Side-chain replacements in an antibody Fv directed at a LuxR-type domain

The target was an HTH luxR-type domain-containing protein from Cytophagales, or possibly one domain of it: MHTLNNLSPQEKKILQLISLGFKSKQIAEKLFISTHTVKNHKSNICIKLNFKTTAELNFYAFSNAALLQDLGGADTYLSG

The starting binder was an antibody Fv with these heavy and light chains: VH: EVKLVESGPELKKPGETVKISCKASGFTYTAYVMNWVKQAPGKGLKWMGWIFSVTGKPTYADDFKGRFAFSLETSASTAYLQINNLKNEDTATYFCARLDLDDPFDFYWGQGTTLTVSS VL: DIVMTQAPATLSVTPGDRVSLSCRASQSIYKELYWYQQKSHESPRLLLKYASTLESGIPSRFSGSGSGSDFTLTINSVEPEDVGMYYCQNFYKSPATFGGGTKLEIK

This is the structural model for those sequences.
């Protein structure tokens, strides 16, 4: 079982946005950061959750949407 | 252009086995989830489960645990649905539906395979 | 399992009408809802993802709204080609259940 407690607040926001189908550029725009920074965060999330690929990250985010909506005030991120 | 082409219609008797194929072409992204969906004649859509392309790990809805098996042949870009010990209630159209795991996530549907199981 | 309930079962309309199709979830699914169109003798086609995001290539007369447990598919001005079945699907948690469908037909 992967624990989400090891993720930073920004990493949690990014994971929620992936579950909603946003691309790295859209995530960067929503969070007011560079696309490069988003990709670095994705890489760090993969390391922390022990994923080898971004595909595993995307699958996890999609298949665990219920869990991810509870991270750090889901309504704020869903509107954003 | 992307498309999913399923194998042709099947006519079977109870107790037999069928293997339905779903061949993908034109996709540039290789990470996906293949969903299988059953539609009995005159009925709605019923989710059977999915298989993750990266791990080959299937997940089955409760009603489809046991006699149903999902598999992949990645070298042929083909997903399979196998149904063992066929029953009359297996008569249906079976769709493959591919969810690409790129940004954003999109669904693509096969044309369906009609299976008729009768004595 | 999350039960998805669609209403009405059948909707008979005149071309040009604005119509709304309802989809209700038995518990909150936030925005993890997909809408599909299935024309007679065809496979389903994705119309909307995440409740309100229009799929590329789908006419702008289709729109979606709602979050939580109540969702609506709206067709602003129905065209004869819109005849068919409309299904919603939850992708919030397994099993990814479909609604029972709404049949749209022209008078």
């Amino acid at each position: 079982m992967h624990t989400l407690n090891n993720l930073s607040p920004q990493e949690k926001k990014i994971l929620q946005l992936i579950s909603l189908g946003f691309k790295s550029k859209q995530i960067a725009e929503k969070l007011f950061i560079s696309t490069h920074t988003v990709k670095n965060h994705k890489s760090n999330i993969c390391i922390k959750l022990n994923f080898k690929t971004t595909a595993e990250l995307n699958f996890y985010a999609f298949s665990n949407a219920a869990l991810l909506q509870d991270l750090g005030g889901a309504d704020t991120y869903l509107s954003g | 252009e992307v498309k999913l082409v399923e194998s042709g219609p099947e006519l079977k008797k109870p107790g037999e086995t069928v293997k339905i194929s779903c061949k993908a072409s034109g996709f540039t992204y290789t990470a996906y989830v293949m969903n299988w969906v059953k539609q009995a004649p005159g009925k709605g859509l019923k989710w059977m489960g999915w298989i993750f392309s990266v791990t080959g790990k299937p997940t089955y809805a409760d009603d489809f645990k046991g006699r149903f098996a999902f598999s992949l042949e990645t070298s042929a870009s083909t997903a399979y649905l196998q149904i063992n010990n066929l029953k009359n209630e297996d008569t249906a159209t079976y769709f493959c539906a591919r969810l690409d795991l790129d940004d954003p996530f999109d669904f693509y549907w096969g044309q369906g395979t009609t299976l008729t199981v009768s004595s | 399992d999350i039960v998805m309930t669609q209403a009405p079962a059948t909707l008979s309309v005149t071309p040009g009408d604005r119509v709304s199709l309802s989809c209700r979830a038995s518990q909150s699914i936030y925005k993890e809802l997909y809408w599909y169109q299935q024309k007679s003798h065809e496979s389903p086609r994705l119309l909307l993802k995440y409740a309100s995001t229009l799929e590329s290539g789908i006419p702008s007369r289709f729109s979606g709204s709602g979050s939580g447990s109540d969702f609506t598919l709206t067709i602003n001005s129905v065209e004869p080609e819109d005849v068919g079945m409309y299904y919603c699907q939850n992708f919030y948690k397994s099993p990814a259940t479909f609604g029972g469908g709404t049949k749209l037909e022209i008078k």

The modelled site was largely helical. Target F59 and F62 offered aromatic surfaces to heavy V33, W50, F52, L99, L101 and F105. The heavy CDR-H3 loop also reached a polar patch comprising target K23, S24 and K42, while the light chain lay against target L20, G21, A65, A66, Q69 and L78.

All structures and binding effects described here were predicted by computation, and none was measured. Numbering runs sequentially along each chain and follows no antibody scheme. Binder residues are labelled heavy or light, and all others belong to the target. Each candidate was made from the running best, initially the starting design, and compared with it.

1. The first candidate carried light F91->Y in CDR-L3, where the phenylalanine had rested against target F62. This variant was predicted to bind less strongly and was set aside. It could not be placed on the target with confidence, so the contacts offered no explanation of why an added hydroxyl was unfavorable in this setting.

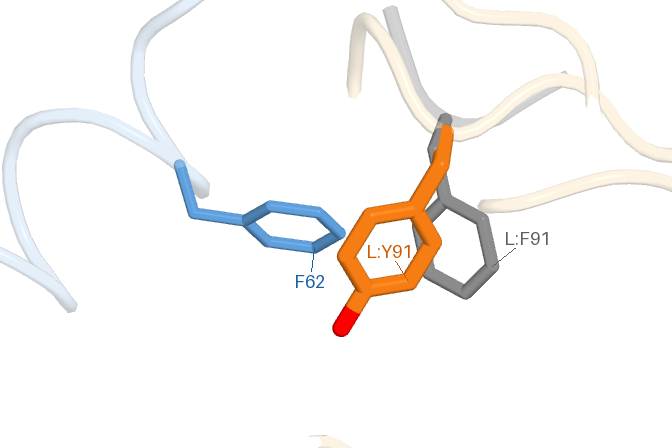
Light F91->Y is shown near target F62 with the variant laid onto the earlier design's pose, the old side chain in gray, the new one in orange and the target in blue. The close-ups each come from a single predicted structure, whose polar contacts are dashed; the description keeps to bonds found in a majority of the models.

2. Heavy D102->E lengthened an acidic CDR-H3 residue that had no stable contact with the target. Of the two designs, the better predicted binder was the running best. The variant's position was uncertain, and the cost of the extra methylene could not be traced to any interaction.

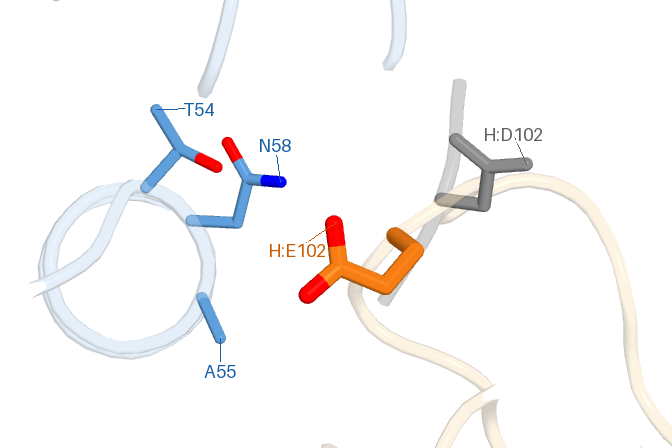
Heavy D102->E is shown with target T54, A55 and N58.

3. Heavy F52->L + heavy F105->N replaced two aromatic residues, the first lying against target E56 and F59 and the second against N58 and F62. The pair was a predicted loss for binding. No reliable binding geometry emerged. Reduced cover of the target's phenylalanines was a plausible cause, although neither replacement was tested alone.

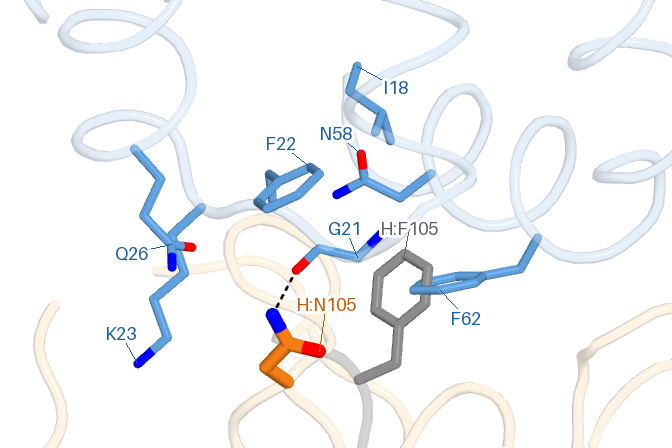
Heavy F105->N is shown with nearby target residues, including G21, K23, N58 and F62.

4. Heavy P104->G + light E32->A + light F91->Y altered residues that had touched target K23, A65 and F62, respectively. In the model, the combination strengthened binding, and it became the running best. Light Y91 kept the F62 contact, packed against L20 and hydrogen-bonded to the L20 backbone. Heavy G104 only grazed G21 and K23, and light A32 made no lasting contact. Because the tyrosine alone had been unfavorable, a more flexible CDR-H3 or a smaller, uncharged neighbor may have helped accommodate it, but the contributions could not be separated.

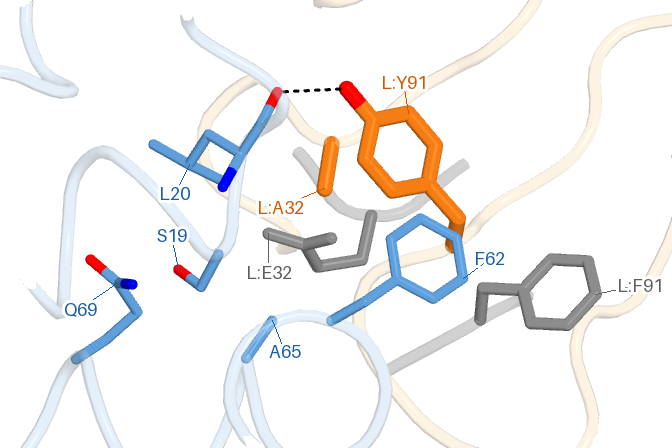
Light F91->Y and light E32->A are shown with target S19, L20, F62, A65 and Q69.

5. The next candidate was heavy F52->K + light Y30->R + light Y91->F. The old residues had contacted, in turn, target F59, Q69 and L78, and L20 and F62. Binding was expected to be on par with that of the running best, which was retained. Heavy K52 still lay against F59, and light R30 hydrogen-bonded to the Q69 backbone. Light F91 had no persistent contact, and heavy W50 lost F59 and S63, while heavy V33 and L101 gained F62. These shifts may have offset one another.

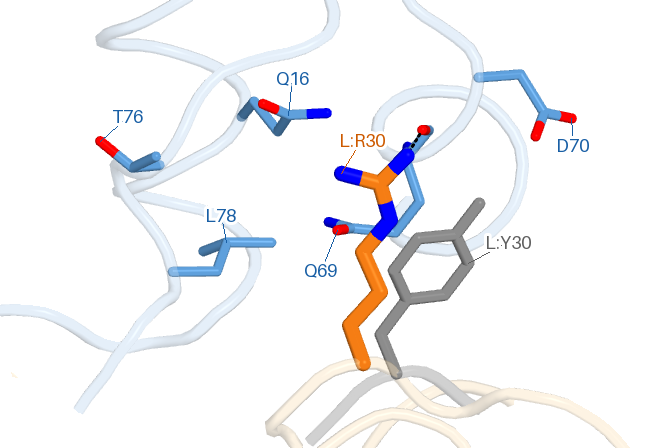
Light Y30->R is shown with target Q16, Q69, D70, T76 and L78.

6. Heavy L99->I changed a CDR-H3 residue that packed against target F62. This binder was computed to bind more strongly than the running best and succeeded it. The isoleucine kept that contact, heavy V33 and L101 also reached F62, and heavy A31 met A55, although some packing on N58 and F59 was lost. Moving the branch point nearer the backbone may have settled the neighboring hydrophobic side chains around F62.

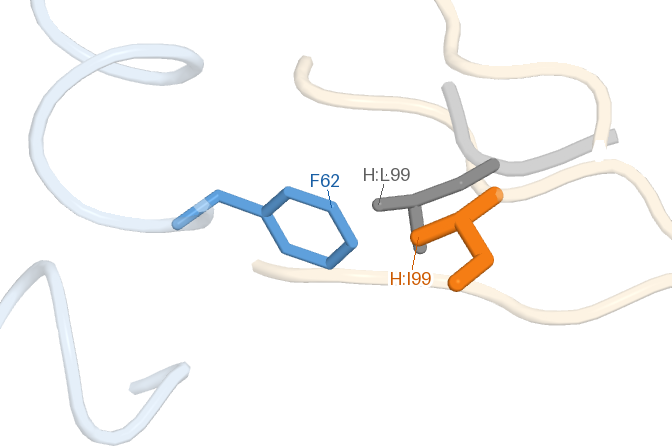
Heavy L99->I is shown beside target F62.

7. Heavy D103->F + heavy G104->L + heavy F105->W rebuilt a stretch of CDR-H3. The aspartate had formed hydrogen bonds with target K23 and S24 and a salt bridge with K42, the glycine had skimmed G21 to K23, and the phenylalanine had lain against G21 and F62. The variant was predicted to bind far less strongly and was discarded. Its placement was unreliable, but added bulk and the removal of a charge facing a polar patch were both likely liabilities.

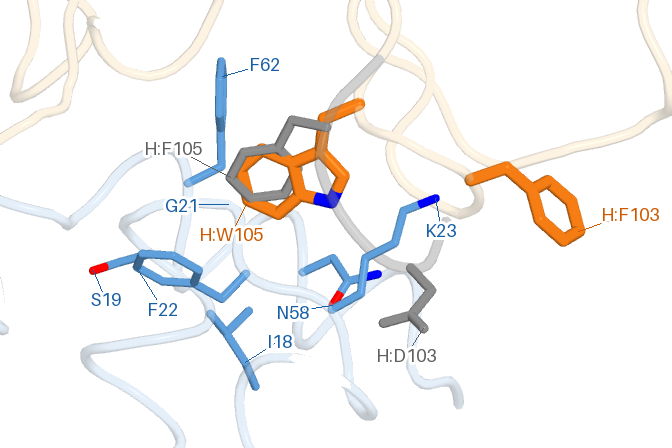
Heavy F105->W and heavy D103->F are shown with target residues including G21, F22, K23, N58 and F62.

8. In heavy D102->E + light S94->Y, the aspartate had by now been hydrogen-bonding through its backbone to target N58, while the CDR-L3 serine had no regular partner. The better predicted binder was the variant, which became the running best. Heavy E102 preserved the backbone bond, and light Y94 only brushed S63. Heavy W50 regained F59, and heavy F105 and light Y91 packed against L20. The benefit may therefore have been indirect, and it could not be assigned to either replacement, particularly as the glutamate alone had been unfavorable in the starting design.

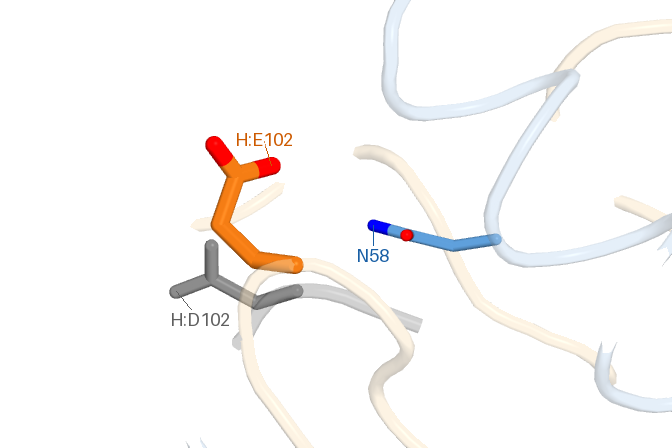
Heavy D102->E is shown beside target N58.

9. Heavy G104->A + heavy D106->K + light Y30->K replaced the glycine skirting target G21 to K23, an aspartate salt-bridged to K23 and a tyrosine resting on Q69. The set was a large predicted loss for binding and was dropped. Light K30 gained a salt bridge with D70, and heavy A104 packed against K23, but heavy K106 had no stable partner. Heavy E102 lost its hydrogen bond to N58, and heavy D103 lost part of its bonding to K23 and S24. Charge reversal near K23, the added methyl group, or both probably disturbed the loop.

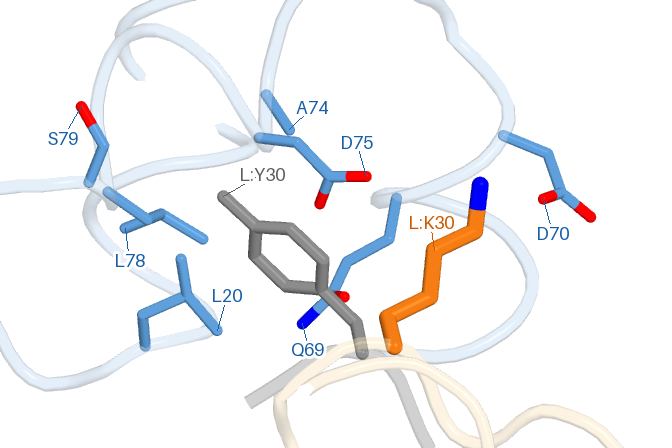
Light Y30->K is shown with target residues including L20, Q69, D70 and L78.

10. Light K31->R exchanged basic residues at a CDR-L1 position with no sustained target contact. In the model, it left binding essentially as it was, and the lysine was kept. The arginine likewise found no partner, which probably explained the result, although neighboring light Y30 gained a hydrogen bond to D70.

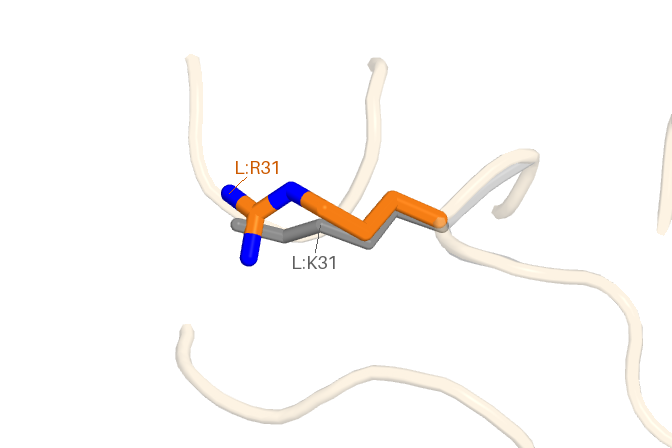
Light K31->R is shown with no target residue close enough to be drawn.

11. Heavy D103->Q + heavy G104->D changed the aspartate bonded to target K23, S24 and K42 and the glycine that lightly touched G21 to K23. Binding was expected to be far weaker than that of the running best, which stood. Heavy Q103 made no lasting contact, and heavy D104 packed against K23 without forming a salt bridge. Heavy V33 and L101 also lost F62. Moving the negative charge along by one residue apparently could not substitute for the original geometry, though loss of the glycine may also have mattered.

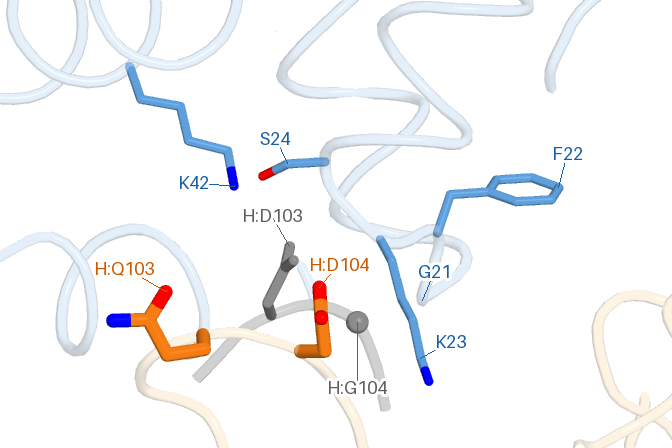
Heavy D103->Q and heavy G104->D are shown with target G21, F22, K23, S24 and K42.

12. Heavy T55->Y altered a CDR-H2 threonine that had no consistent contact with the target. This binder was predicted to bind more strongly than the running best and took its place. The tyrosine packed against target E56 and F59, and heavy L101 regained packing on N58. The larger ring probably reached helix surface that threonine was too short to cover.

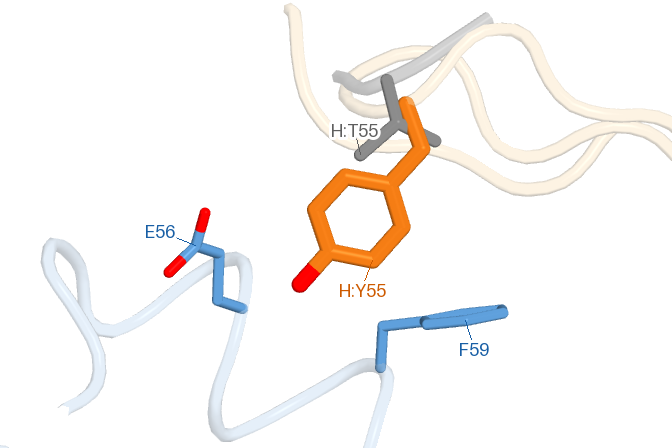
Heavy T55->Y is shown with target E56 and F59.

13. Light Y30->R was next examined alone, replacing the tyrosine that lay on target Q69. The variant was predicted to bind about as strongly and was not adopted. The arginine kept that packing, hydrogen-bonded to the Q69 backbone and formed a salt bridge with D70. Light Y50 gained L78, while light Y92 lost A65. At this apparently exposed edge, the new polar interactions may have done little more than replace those with water.

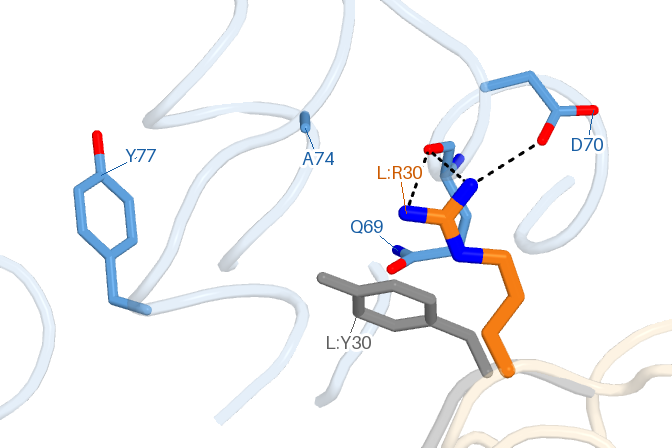
Light Y30->R is shown with target Q69, D70, A74 and Y77.

14. Light Y94->N removed a ring that by then rested against target F62 and S63. Neither design was predicted to be the better binder, and the tyrosine stayed. The asparagine made no stable contact, and light Y92 lost A65. The ring's packing thus seemed to contribute little in this background, a further reason not to credit it alone for the gain in candidate 8.

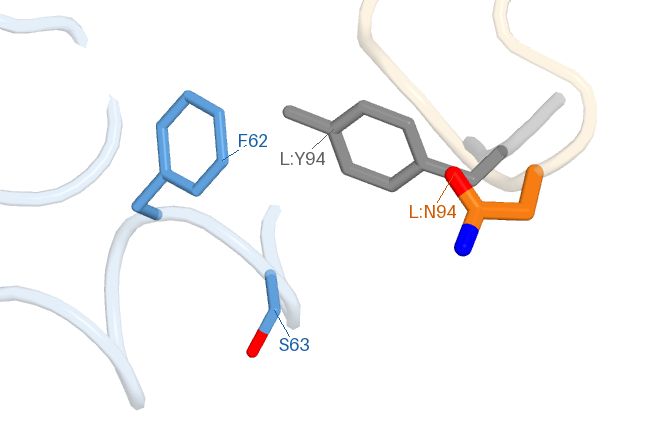
Light Y94->N is shown with target F62 and S63.

15. Light Y30->R + light K31->R + light T53->M replaced the tyrosine on target Q69, a lysine grazing G80 and a CDR-L2 threonine grazing F22 and Q26. The combination was binding-neutral in the prediction, leaving the running best unchanged. Light R30 paired with D70, light R31 brushed Q69, D75 and L78, and light M53 packed against F22, while light Y92 again lost A65. Additional contacts along this rim appeared to bring no net benefit.

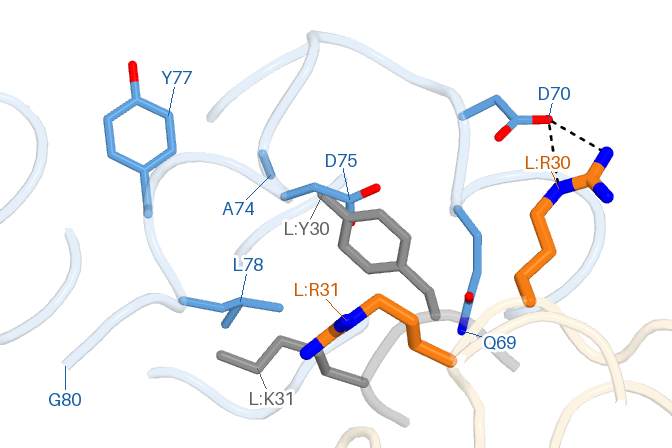
Light Y30->R and light K31->R are shown with target residues including Q69, D70, D75, L78 and G80.

16. Heavy A31->F + heavy L101->G + light Y30->F changed an alanine touching target A55, a leucine spanning N58, F59 and F62, and the tyrosine on Q69. In the model, these replacements greatly weakened binding, and they were not kept. Heavy F31 reached A55, E56 and F59, and light F30 retained Q69. Heavy G101 kept the backbone hydrogen bond to N58 but none of the packing, and heavy W50 and Y55 lost F59. A cavity left by the leucine was a likely cause, although the new heavy-chain ring may also have displaced its neighbors.

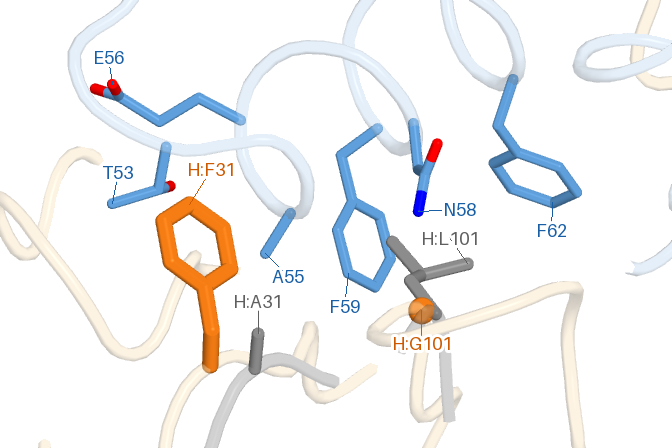
Heavy L101->G and heavy A31->F are shown with target T53, A55, E56, N58, F59 and F62.

17. Heavy D103->E + heavy G104->R + light K31->G replaced the aspartate bonded to target K23, S24 and K42, the glycine beside G21 to K23 and the lysine grazing G80. Binding was expected to be far weaker than that of the running best, which was retained. Heavy E103 merely brushed K23, S24 and K39, heavy R104 scarcely reached K23, and light G31 had no steady partner. Packing on A55, N58 and F62 also diminished. Keeping the negative charge had not preserved the polar network, perhaps because glutamate was too long or because the arginine distorted the loop beside a like charge.

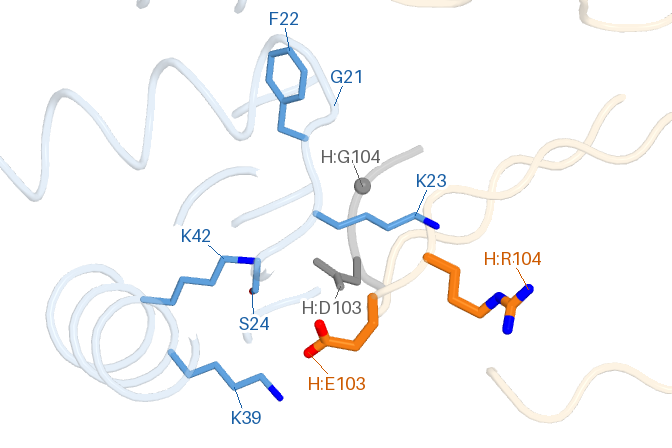
Heavy D103->E and heavy G104->R are shown with target G21, F22, K23, S24, K39 and K42.

The best design overall was candidate 12, which combined heavy T55->Y + L99->I + D102->E + P104->G with light E32->A + F91->Y + S94->Y. It was predicted to bind far more strongly than the starting design, and its interface was modelled with confidence.

Its sequences were: VH: EVKLVESGPELKKPGETVKISCKASGFTYTAYVMNWVKQAPGKGLKWMGWIFSVYGKPTYADDFKGRFAFSLETSASTAYLQINNLKNEDTATYFCARIDLEDGFDFYWGQGTTLTVSS VL: DIVMTQAPATLSVTPGDRVSLSCRASQSIYKALYWYQQKSHESPRLLLKYASTLESGIPSRFSGSGSGSDFTLTINSVEPEDVGMYYCQNYYKYPATFGGGTKLEIK

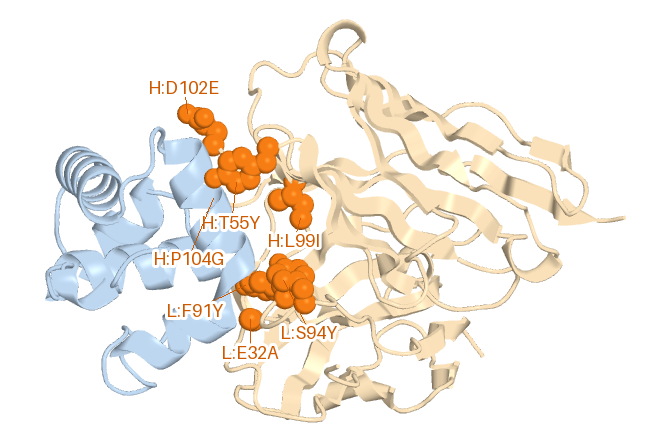
The whole final complex is shown with the target in pale blue, the binder in pale orange and the side chains that differ from the start as orange spheres.

The predictions favored close hydrophobic cover of target F59 and F62, supplied by heavy V33, W50, F52, Y55, I99, L101 and F105. The clearest evidence supported a beta-branched isoleucine at heavy 99 and a tyrosine at heavy 55, each of which improved predicted binding on its own. Beside this core, the backbones of heavy L101 and E102 bonded to target N58, and light Y91 bonded to the L20 backbone, though that tyrosine was favorable only alongside other replacements.

At target K23, S24 and K42, the predictions favored short acidic side chains at heavy 103 and 106, with glycine at heavy 104. Every candidate that replaced this glycine was far weaker in the model, but each also removed one of those aspartates, so the evidence applied to the motif as a whole. Light 30, 31, 53 and 94 were more permissive, and a salt bridge to target D70 brought no predicted gain. The changes to avoid, on these predictions, were added bulk or positive charge in the CDR-H3 stretch facing K23, displacement of the carboxylate at heavy 103, and loss of the hydrophobic side chains at heavy 101 and 105.